# Editing a nanobody against an HTH cro/C1-type domain-containing protein

The target is a bacterial HTH cro/C1-type domain-containing protein.

Target sequence: MEKKRLHPVHPGEVLLEEFLKPMGFSQNRVAFNIGVPPRRINESVFQKRRITADTALRLARFFGTSPEFWLGLQAQYDLDVTSDELGERLEREVKEYTKIV

Starting nanobody, numbered sequentially along the chain: QVQLVESGGGLVQAGGSLRLSCAASGSTFSNFNVGWYRQAPGKQRELVAAILPNGVTNYADSVKGRFTISRGNAKNTVYLQMNSLSVEDTAVYYCAALTPEPSSVYTPESLKNYWGQGTQVTVSS

Co-folded model of the target and the binder:
Amino acid sequence: MEKKRLHPVHPGEVLLEEFLKPMGFSQNRVAFNIGVPPRRINESVFQKRRITADTALRLARFFGTSPEFWLGLQAQYDLDVTSDELGERLEREVKEYTKIV
Amino acid sequence: QVQLVESGGGLVQAGGSLRLSCAASGSTFSNFNVGWYRQAPGKQRELVAAILPNGVTNYADSVKGRFTISRGNAKNTVYLQMNSLSVEDTAVYYCAALTPEPSSVYTPESLKNYWGQGTQVTVSS
Repeated sequence: MEKKRLHPVHPGEVLLEEFLKPMGFSQNRVAFNIGVPPRRINESVFQKRRITADTALRLARFFGTSPEFWLGLQAQYDLDVTSDELGERLEREVKEYTKIV
Repeated sequence: QVQLVESGGGLVQAGGSLRLSCAASGSTFSNFNVGWYRQAPGKQRELVAAILPNGVTNYADSVKGRFTISRGNAKNTVYLQMNSLSVEDTAVYYCAALTPEPSSVYTPESLKNYWGQGTQVTVSS
């Protein structure tokens, strides 16, 4: 059976499942180490908060990623959610520009 | 392109010590988040200890005060010093280097994690 389109992946889900859980860090400990209020980490993990450039820089320094890793995840999440919400509206409302070959 | 090789496992009596090594080839190991994990027969693999590139460490509650994770001088080796071993520490021990790729599209398949083959630790009573 063909797999459905993957659910949009929030950067907070990646933070929780790929960094915090495998390495055993609590949200509070991460917040303390990157110098942000714990609520910022909690809201990101529960997918209520975007990852900003500020948070991306702090996470990158702490976990050894690039800042672009986090911002790229956020950008892809935003595109996936908006695309799902738009559905066929984008094609109806915006004519595709195609160069004549 | 990173290969990991664990060593230092073996048979030891309860109360004894072992030092596990995880040696990397290929890429610079010092940039990775590195973890030691263990799996006893019939149980799920569990975190034992982790060390970040900046030297921050974390330990499972069951090993705090007994185990120490550290990086070697050559930056391609991570160690797990295991003291005061008990029968409950018997397991296959794996090291892993967790390197999320900077990518605009995340899927489970796009993250590259590197795992060693495991080394057996057996603690006799």

All structures and binding effects described here are computed, not measured.

## 1. What does N31R/P108R/L111I do?

In the starting binder, N31 in CDR1 grazes target G64. In CDR3, P108 has no stable partner, and L111 rests against target E18 and F69. Together, the edits are predicted to boost binding, and this design becomes the current lead.

R108 reaches target V9 and binder Y106 picks up target G72, while R31 and I111 keep their predecessors' contacts. The added packing may explain the gain, though no single edit can be credited.

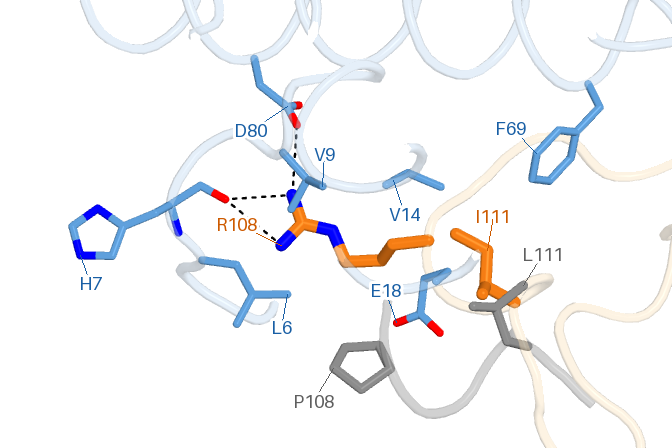
L111I and P108R near target V9, E18 and F69, with old side chains gray, new ones orange and target residues blue. Throughout, dashed lines are the polar contacts of just the one model drawn; the text follows the consensus of the predictions, so the two can differ.

## 2. How does N33Y/Y106R/I111L fare?

Binder N33 in CDR1 lies against target M23. In CDR3, Y106 covers target E68, F69 and G72, and I111 meets E18 and F69. Predicted affinity decreases sharply, so the edits are dropped.

No reliable bound arrangement emerges. Since the starting binder already has leucine at 111, the likelier causes are crowding at 33, the loss of aromatic packing at 106, or both.

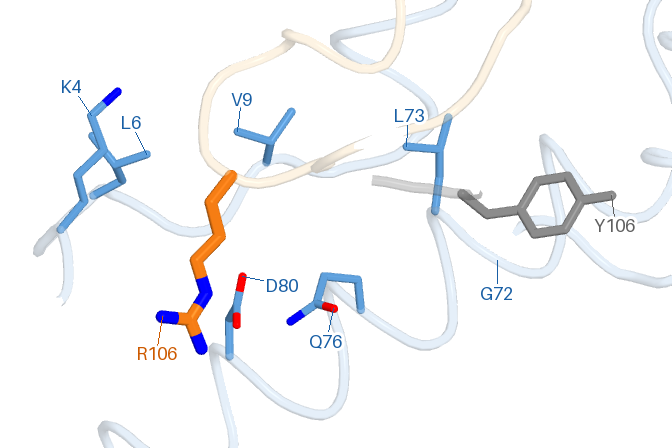
Y106R laid onto the earlier design's pose, near target V9, G72 and L73.

## 3. What comes of L98M/I111L?

Within CDR3, L98 touches target M23, and I111 touches E18 and F69. The pair is predicted to be helpful and joins the current lead.

M98 settles against target E18 and F19, and L111 adds F19 to its position's contacts. Flexible methionine and differently branched leucine may together fit this aromatic ring better.

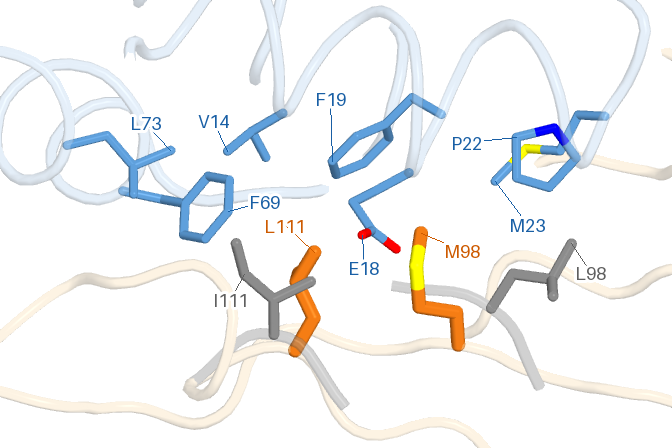
L98M and I111L beside target E18, F19, M23 and F69.

## 4. Does N33M/R108H change binding?

Binder N33 contacts target M23 and hydrogen bonds to the F63 backbone. In the current lead, R108 forms salt bridges with target E13 and E18. Predicted affinity is about the same, and neither edit is kept.

M33 nestles among target F19, M23 and F63, while H108 only brushes E68. Binder E109 gains hydrogen bonds to target S66, but P100 and Y106 lose packing. These gains and losses may cancel.

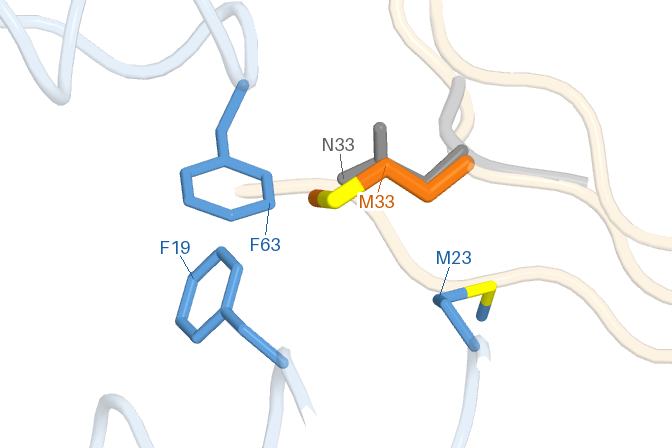
N33M beside target F19, M23 and F63.

## 5. What happens with V56K?

V56 in CDR2 leans on the target's F25 and F62 rings. Lysine here is predicted to diminish binding, so valine stays.

K56 hydrogen bonds to the target's own N33 but leaves both rings. That polar contact probably cannot repay the lost hydrophobic packing.

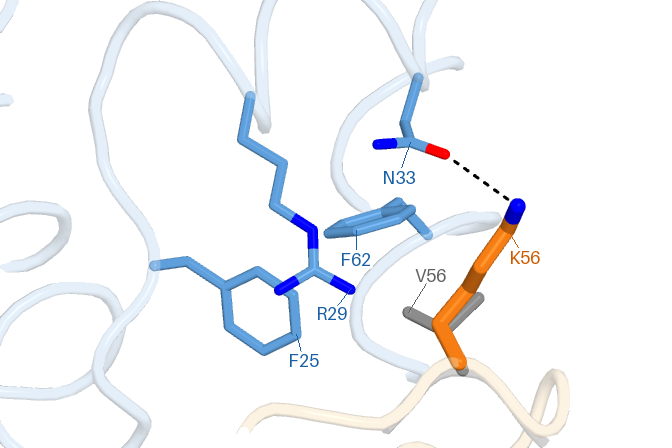
V56K among target F25, R29, N33 and F62.

## 6. What is the effect of P100V?

P100 in CDR3 sits against target T65 and F69. With valine, predicted affinity increases, making this design the current lead.

V100 has the same partners, and binder P53 gains contact with target G64. The local contacts do not explain the gain, though removing proline's backbone constraint may let the loop settle more comfortably.

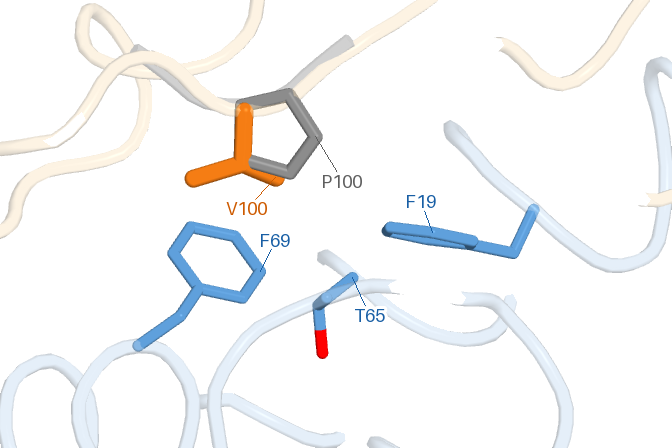
P100V beside target F19, T65 and F69.

## 7. How does R108Y/L111I compare?

Binder R108 pairs its charge with target E13 and E18 and touches V14, while L111 contacts E18, F19 and F69. The edits are predicted to be harmless but offer no clear gain, so the current lead stands.

Y108 lies against target V14 and E18 and hydrogen bonds to E18, while I111 loses F19. Binder Y106 also bonds to target S66. The new hydrogen bonds may help offset the missing salt bridges.

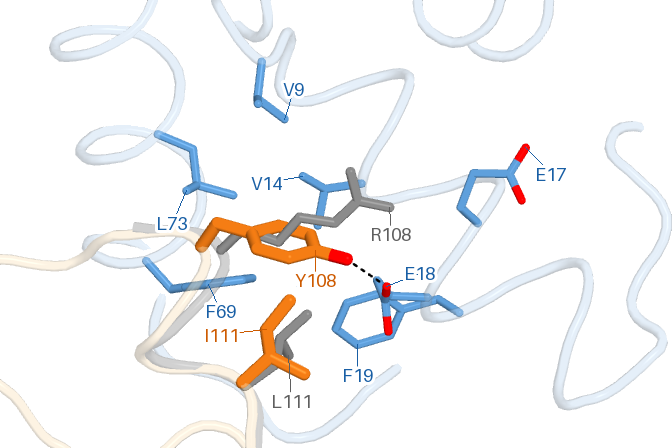
R108Y and L111I near target V14, E18, F19 and F69.

## 8. What about R108H/L111I?

This design again replaces R108, the partner of target E13, V14 and E18, and L111, which meets E18, F19 and F69. Predicted affinity hardly moves, and the edits are set aside.

H108 only skims target V9, V14 and L73, and I111 loses F19. With little replacing them, the salt bridges appear dispensable, perhaps because water competes well for surface charges.

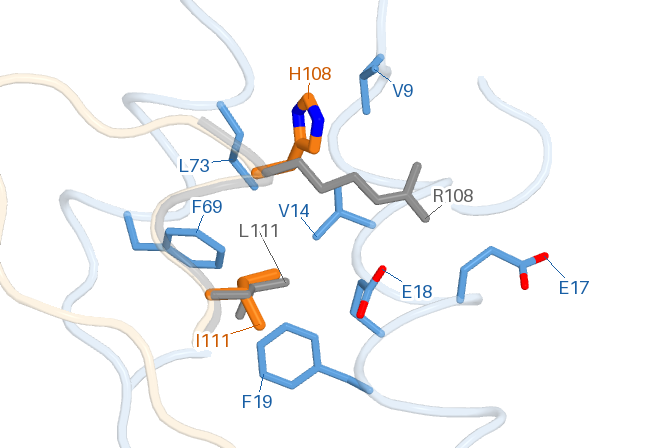
R108H and L111I near target V9, V14, E18 and L73.

## 9. Where does L52K/L111I take the binder?

L52 in CDR2 fits among target M23, F25, F62 and F63, while L111 touches E18, F19 and F69. The combination is predicted to be very harmful and is discarded.

K52 finds no lasting partner, I111 moves to target V14 and E18, and the binder shifts. Its N33 and Y37 lose their hydrogen bonds to the target backbone, although others form elsewhere. Earlier designs tolerate L111I, so putting a charge into a hydrophobic cluster is the likelier cause.

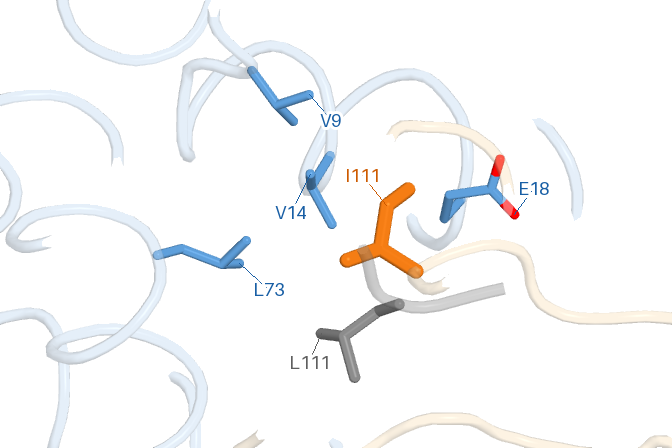
L111I near target V14 and E18, with the old binder laid onto the new pose.

## 10. Does T28D make a difference?

T28 in CDR1 has no consistent contact with the target. The edit is predicted to be neutral and is not adopted.

D28 finds no partner either, so its charge is probably too distant to matter.

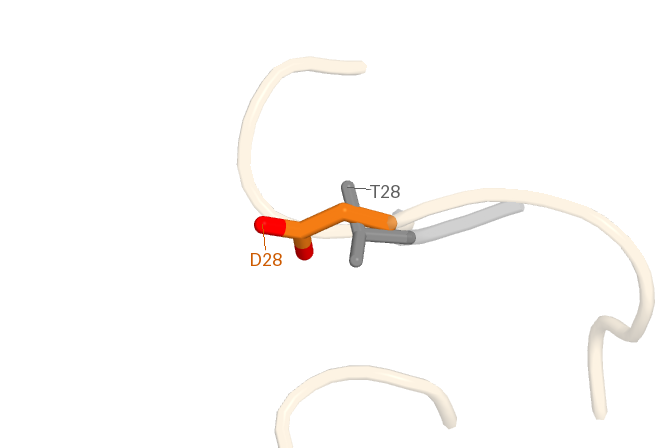
T28D, with no target residue close enough to be drawn.

## 11. What follows from R31K/N33I/V100A?

Binder R31 and N33 hydrogen bond to the target backbone at G64 and F63, respectively. N33 also touches target M23, and V100 meets T65 and F69. Predicted affinity stays roughly level, leaving the current lead in place.

K31 only grazes target G64, I33 contacts F19, M23 and F63, and A100 keeps valine's partners. Hydrophobic packing at 33 may compensate for the lost hydrogen bonds.

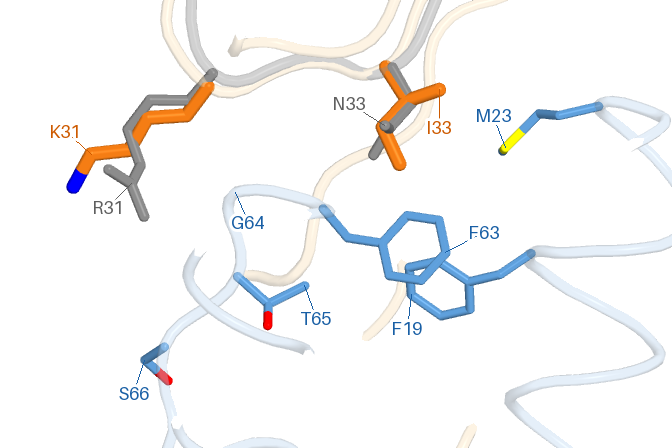
N33I and R31K near target F19, M23, F63 and G64.

## 12. What does R31L do?

R31 in CDR1 donates a hydrogen bond to the backbone of target G64. Leucine is predicted to be harmless, though without an advantage it is not carried forward.

L31 makes only glancing contact with G64, suggesting that the hydrogen bond contributes little.

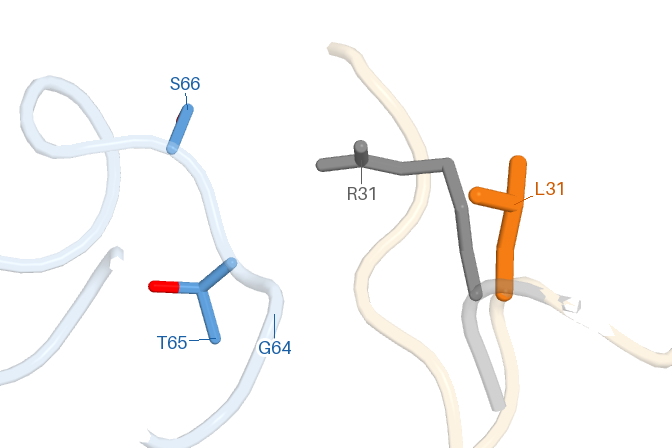
R31L beside target G64, T65 and S66.

## 13. How does Y106K play out?

Y106 in CDR3 lays its ring against target E68 and F69. Predicted affinity decreases with lysine, so tyrosine remains.

K106 holds no stable contact despite the nearby glutamate. The site seems to value a broad ring more than a possible charge pair.

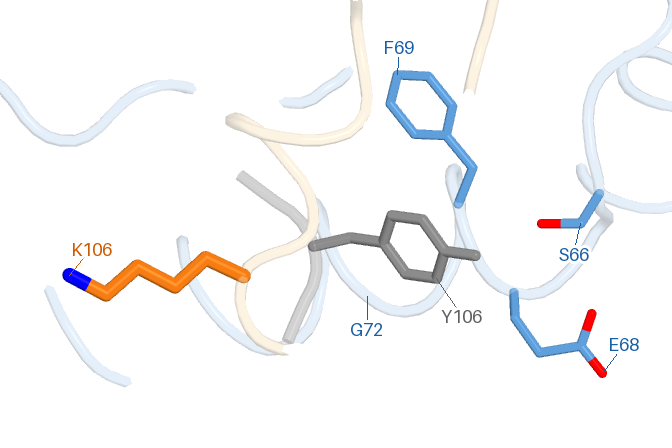
Y106K near target S66, E68, F69 and G72.

## 14. What changes with N33D?

Binder N33 touches target M23 and hydrogen bonds to the F63 backbone. Aspartate is predicted to diminish binding greatly and is rejected.

The binder can no longer be placed with confidence, so the reason must be inferred. Aspartate is about asparagine's size, but it lacks the amide hydrogen bond donor and would bury a negative charge beside hydrophobic side chains.

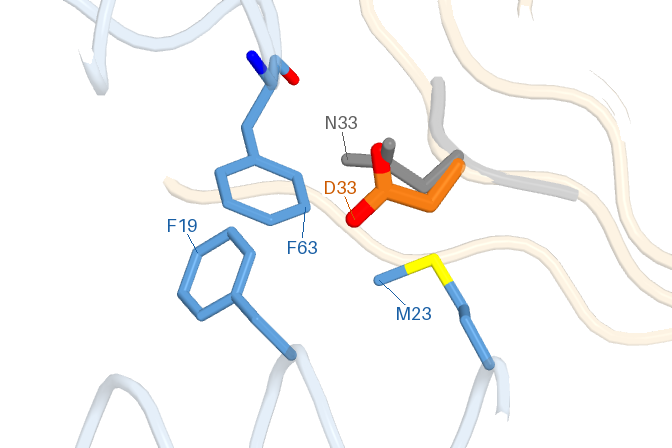
N33D laid onto the earlier design's pose, beside target F19, M23 and F63.

## 15. What is the result of R31S/V56F/L111Y?

Binder R31 bonds to the target's G64 backbone, V56 contacts F25 and F62, and L111 meets E18, F19 and F69. The trio is predicted to be harmful, and the current lead is retained.

S31 just brushes target G64, and F56 adds target R29 and N33. Y111 hydrogen bonds to E18 but leaves F69, while binder L52 loses target M23. The larger rings may disturb the fit despite their new contacts, but the edits' effects cannot be separated.

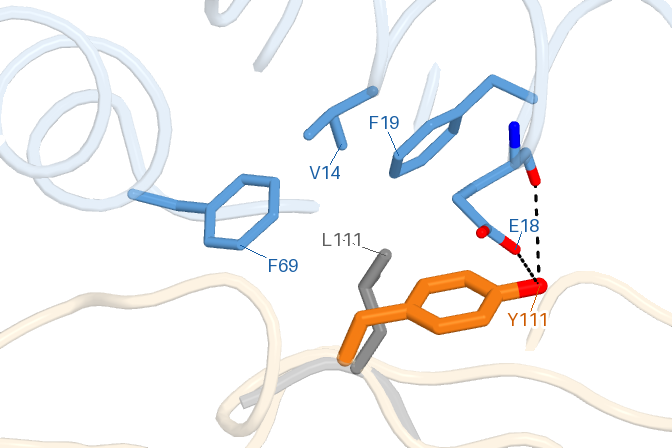
L111Y among target V14, E18, F19 and F69.

## 16. How does the binder respond to V56D/N58Y?

In CDR2, V56 touches target F25 and F62. N58 rests against target F25 and R29, hydrogen bonding to R29 and the backbones of M23 and G24. Predicted affinity decreases steeply, and both edits are dropped.

No dependable complex is modelled. Aspartate probably suits the aromatic patch poorly, and tyrosine is unlikely to reproduce asparagine's compact bonding network. Either or both could be responsible.

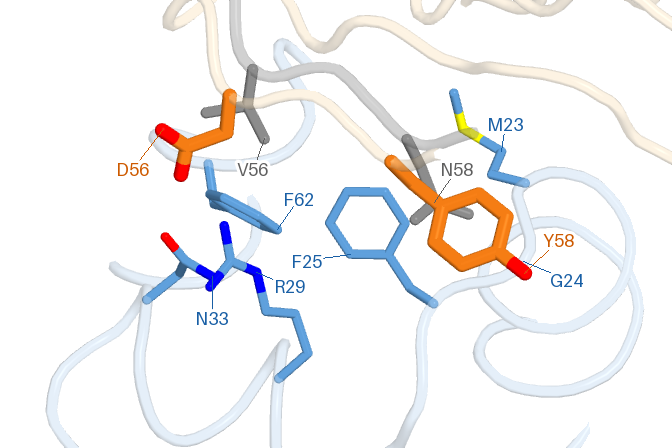
V56D and N58Y near target M23, G24, F25, R29 and F62.

## 17. What does N33P/L111I bring?

Binder N33 contacts target M23 and bonds to the F63 backbone, while L111 meets E18, F19 and F69. Predicted binding is essentially unchanged, so the current lead stays.

P33 gives up the hydrogen bond but fits against target M23 and F63, and I111 keeps leucine's partners. Nonpolar packing again seems an acceptable substitute at 33.

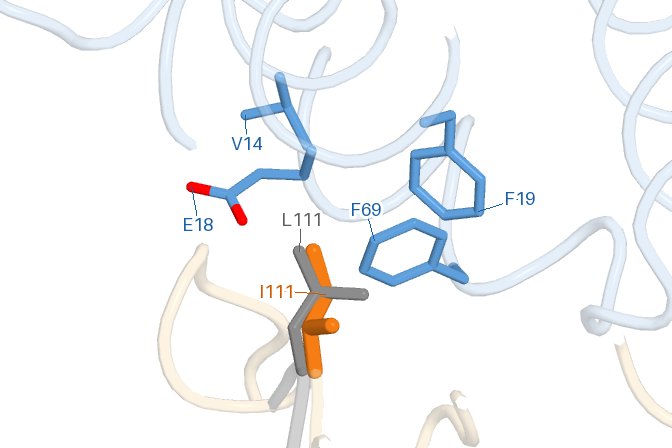
L111I beside target V14, E18, F19 and F69.

## What does this target want from a binder?

The best overall is design 6, which carries N31R/L98M/P100V/P108R. It has a confidently modelled interface and is predicted to bind far better than the starting nanobody.

Its sequence: QVQLVESGGGLVQAGGSLRLSCAASGSTFSRFNVGWYRQAPGKQRELVAAILPNGVTNYADSVKGRFTISRGNAKNTVYLQMNSLSVEDTAVYYCAAMTVEPSSVYTRESLKNYWGQGTQVTVSS

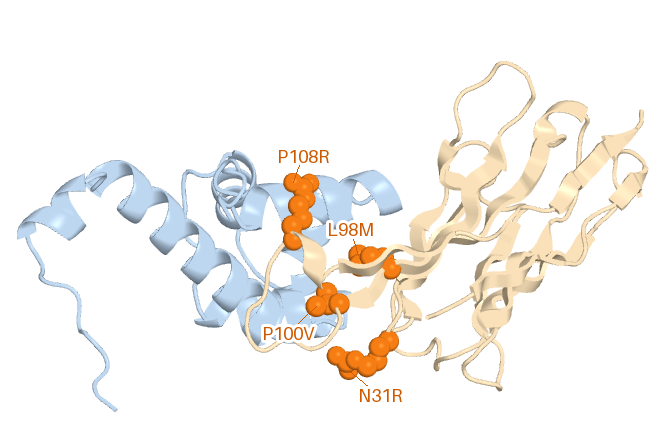
The final complex, with the target pale blue, the binder pale orange and side chains that differ from the start as orange spheres.

The predictions favor hydrophobic cover for the target's aromatic surface. In CDR2, that means L52 and V56 against target F25 and F62, with L52 also reaching M23 and F63. In CDR3, it means M98 and L111 around target F19, with V100, Y106 and L111 around F69. Valine is preferred to proline at 100, and isoleucine is tolerated at 111 in several combinations.

Binder Y37, N54 and N58 add modelled hydrogen bonds to the target backbone, though none is tested alone. Position 33 accepts asparagine or, alongside other edits, nonpolar methionine, isoleucine or proline. Positions 28, 31 and 108 appear forgiving.

The predictions argue against aspartate at 33 and lysine at 56 or 106, and probably at 52. Large rings at 33, 56, 58 and 111 are also suspect, although they appear only in combined edits. Overall, they favor snug, uncharged side chains against the target's hydrophobic surface, with charges left to the rim.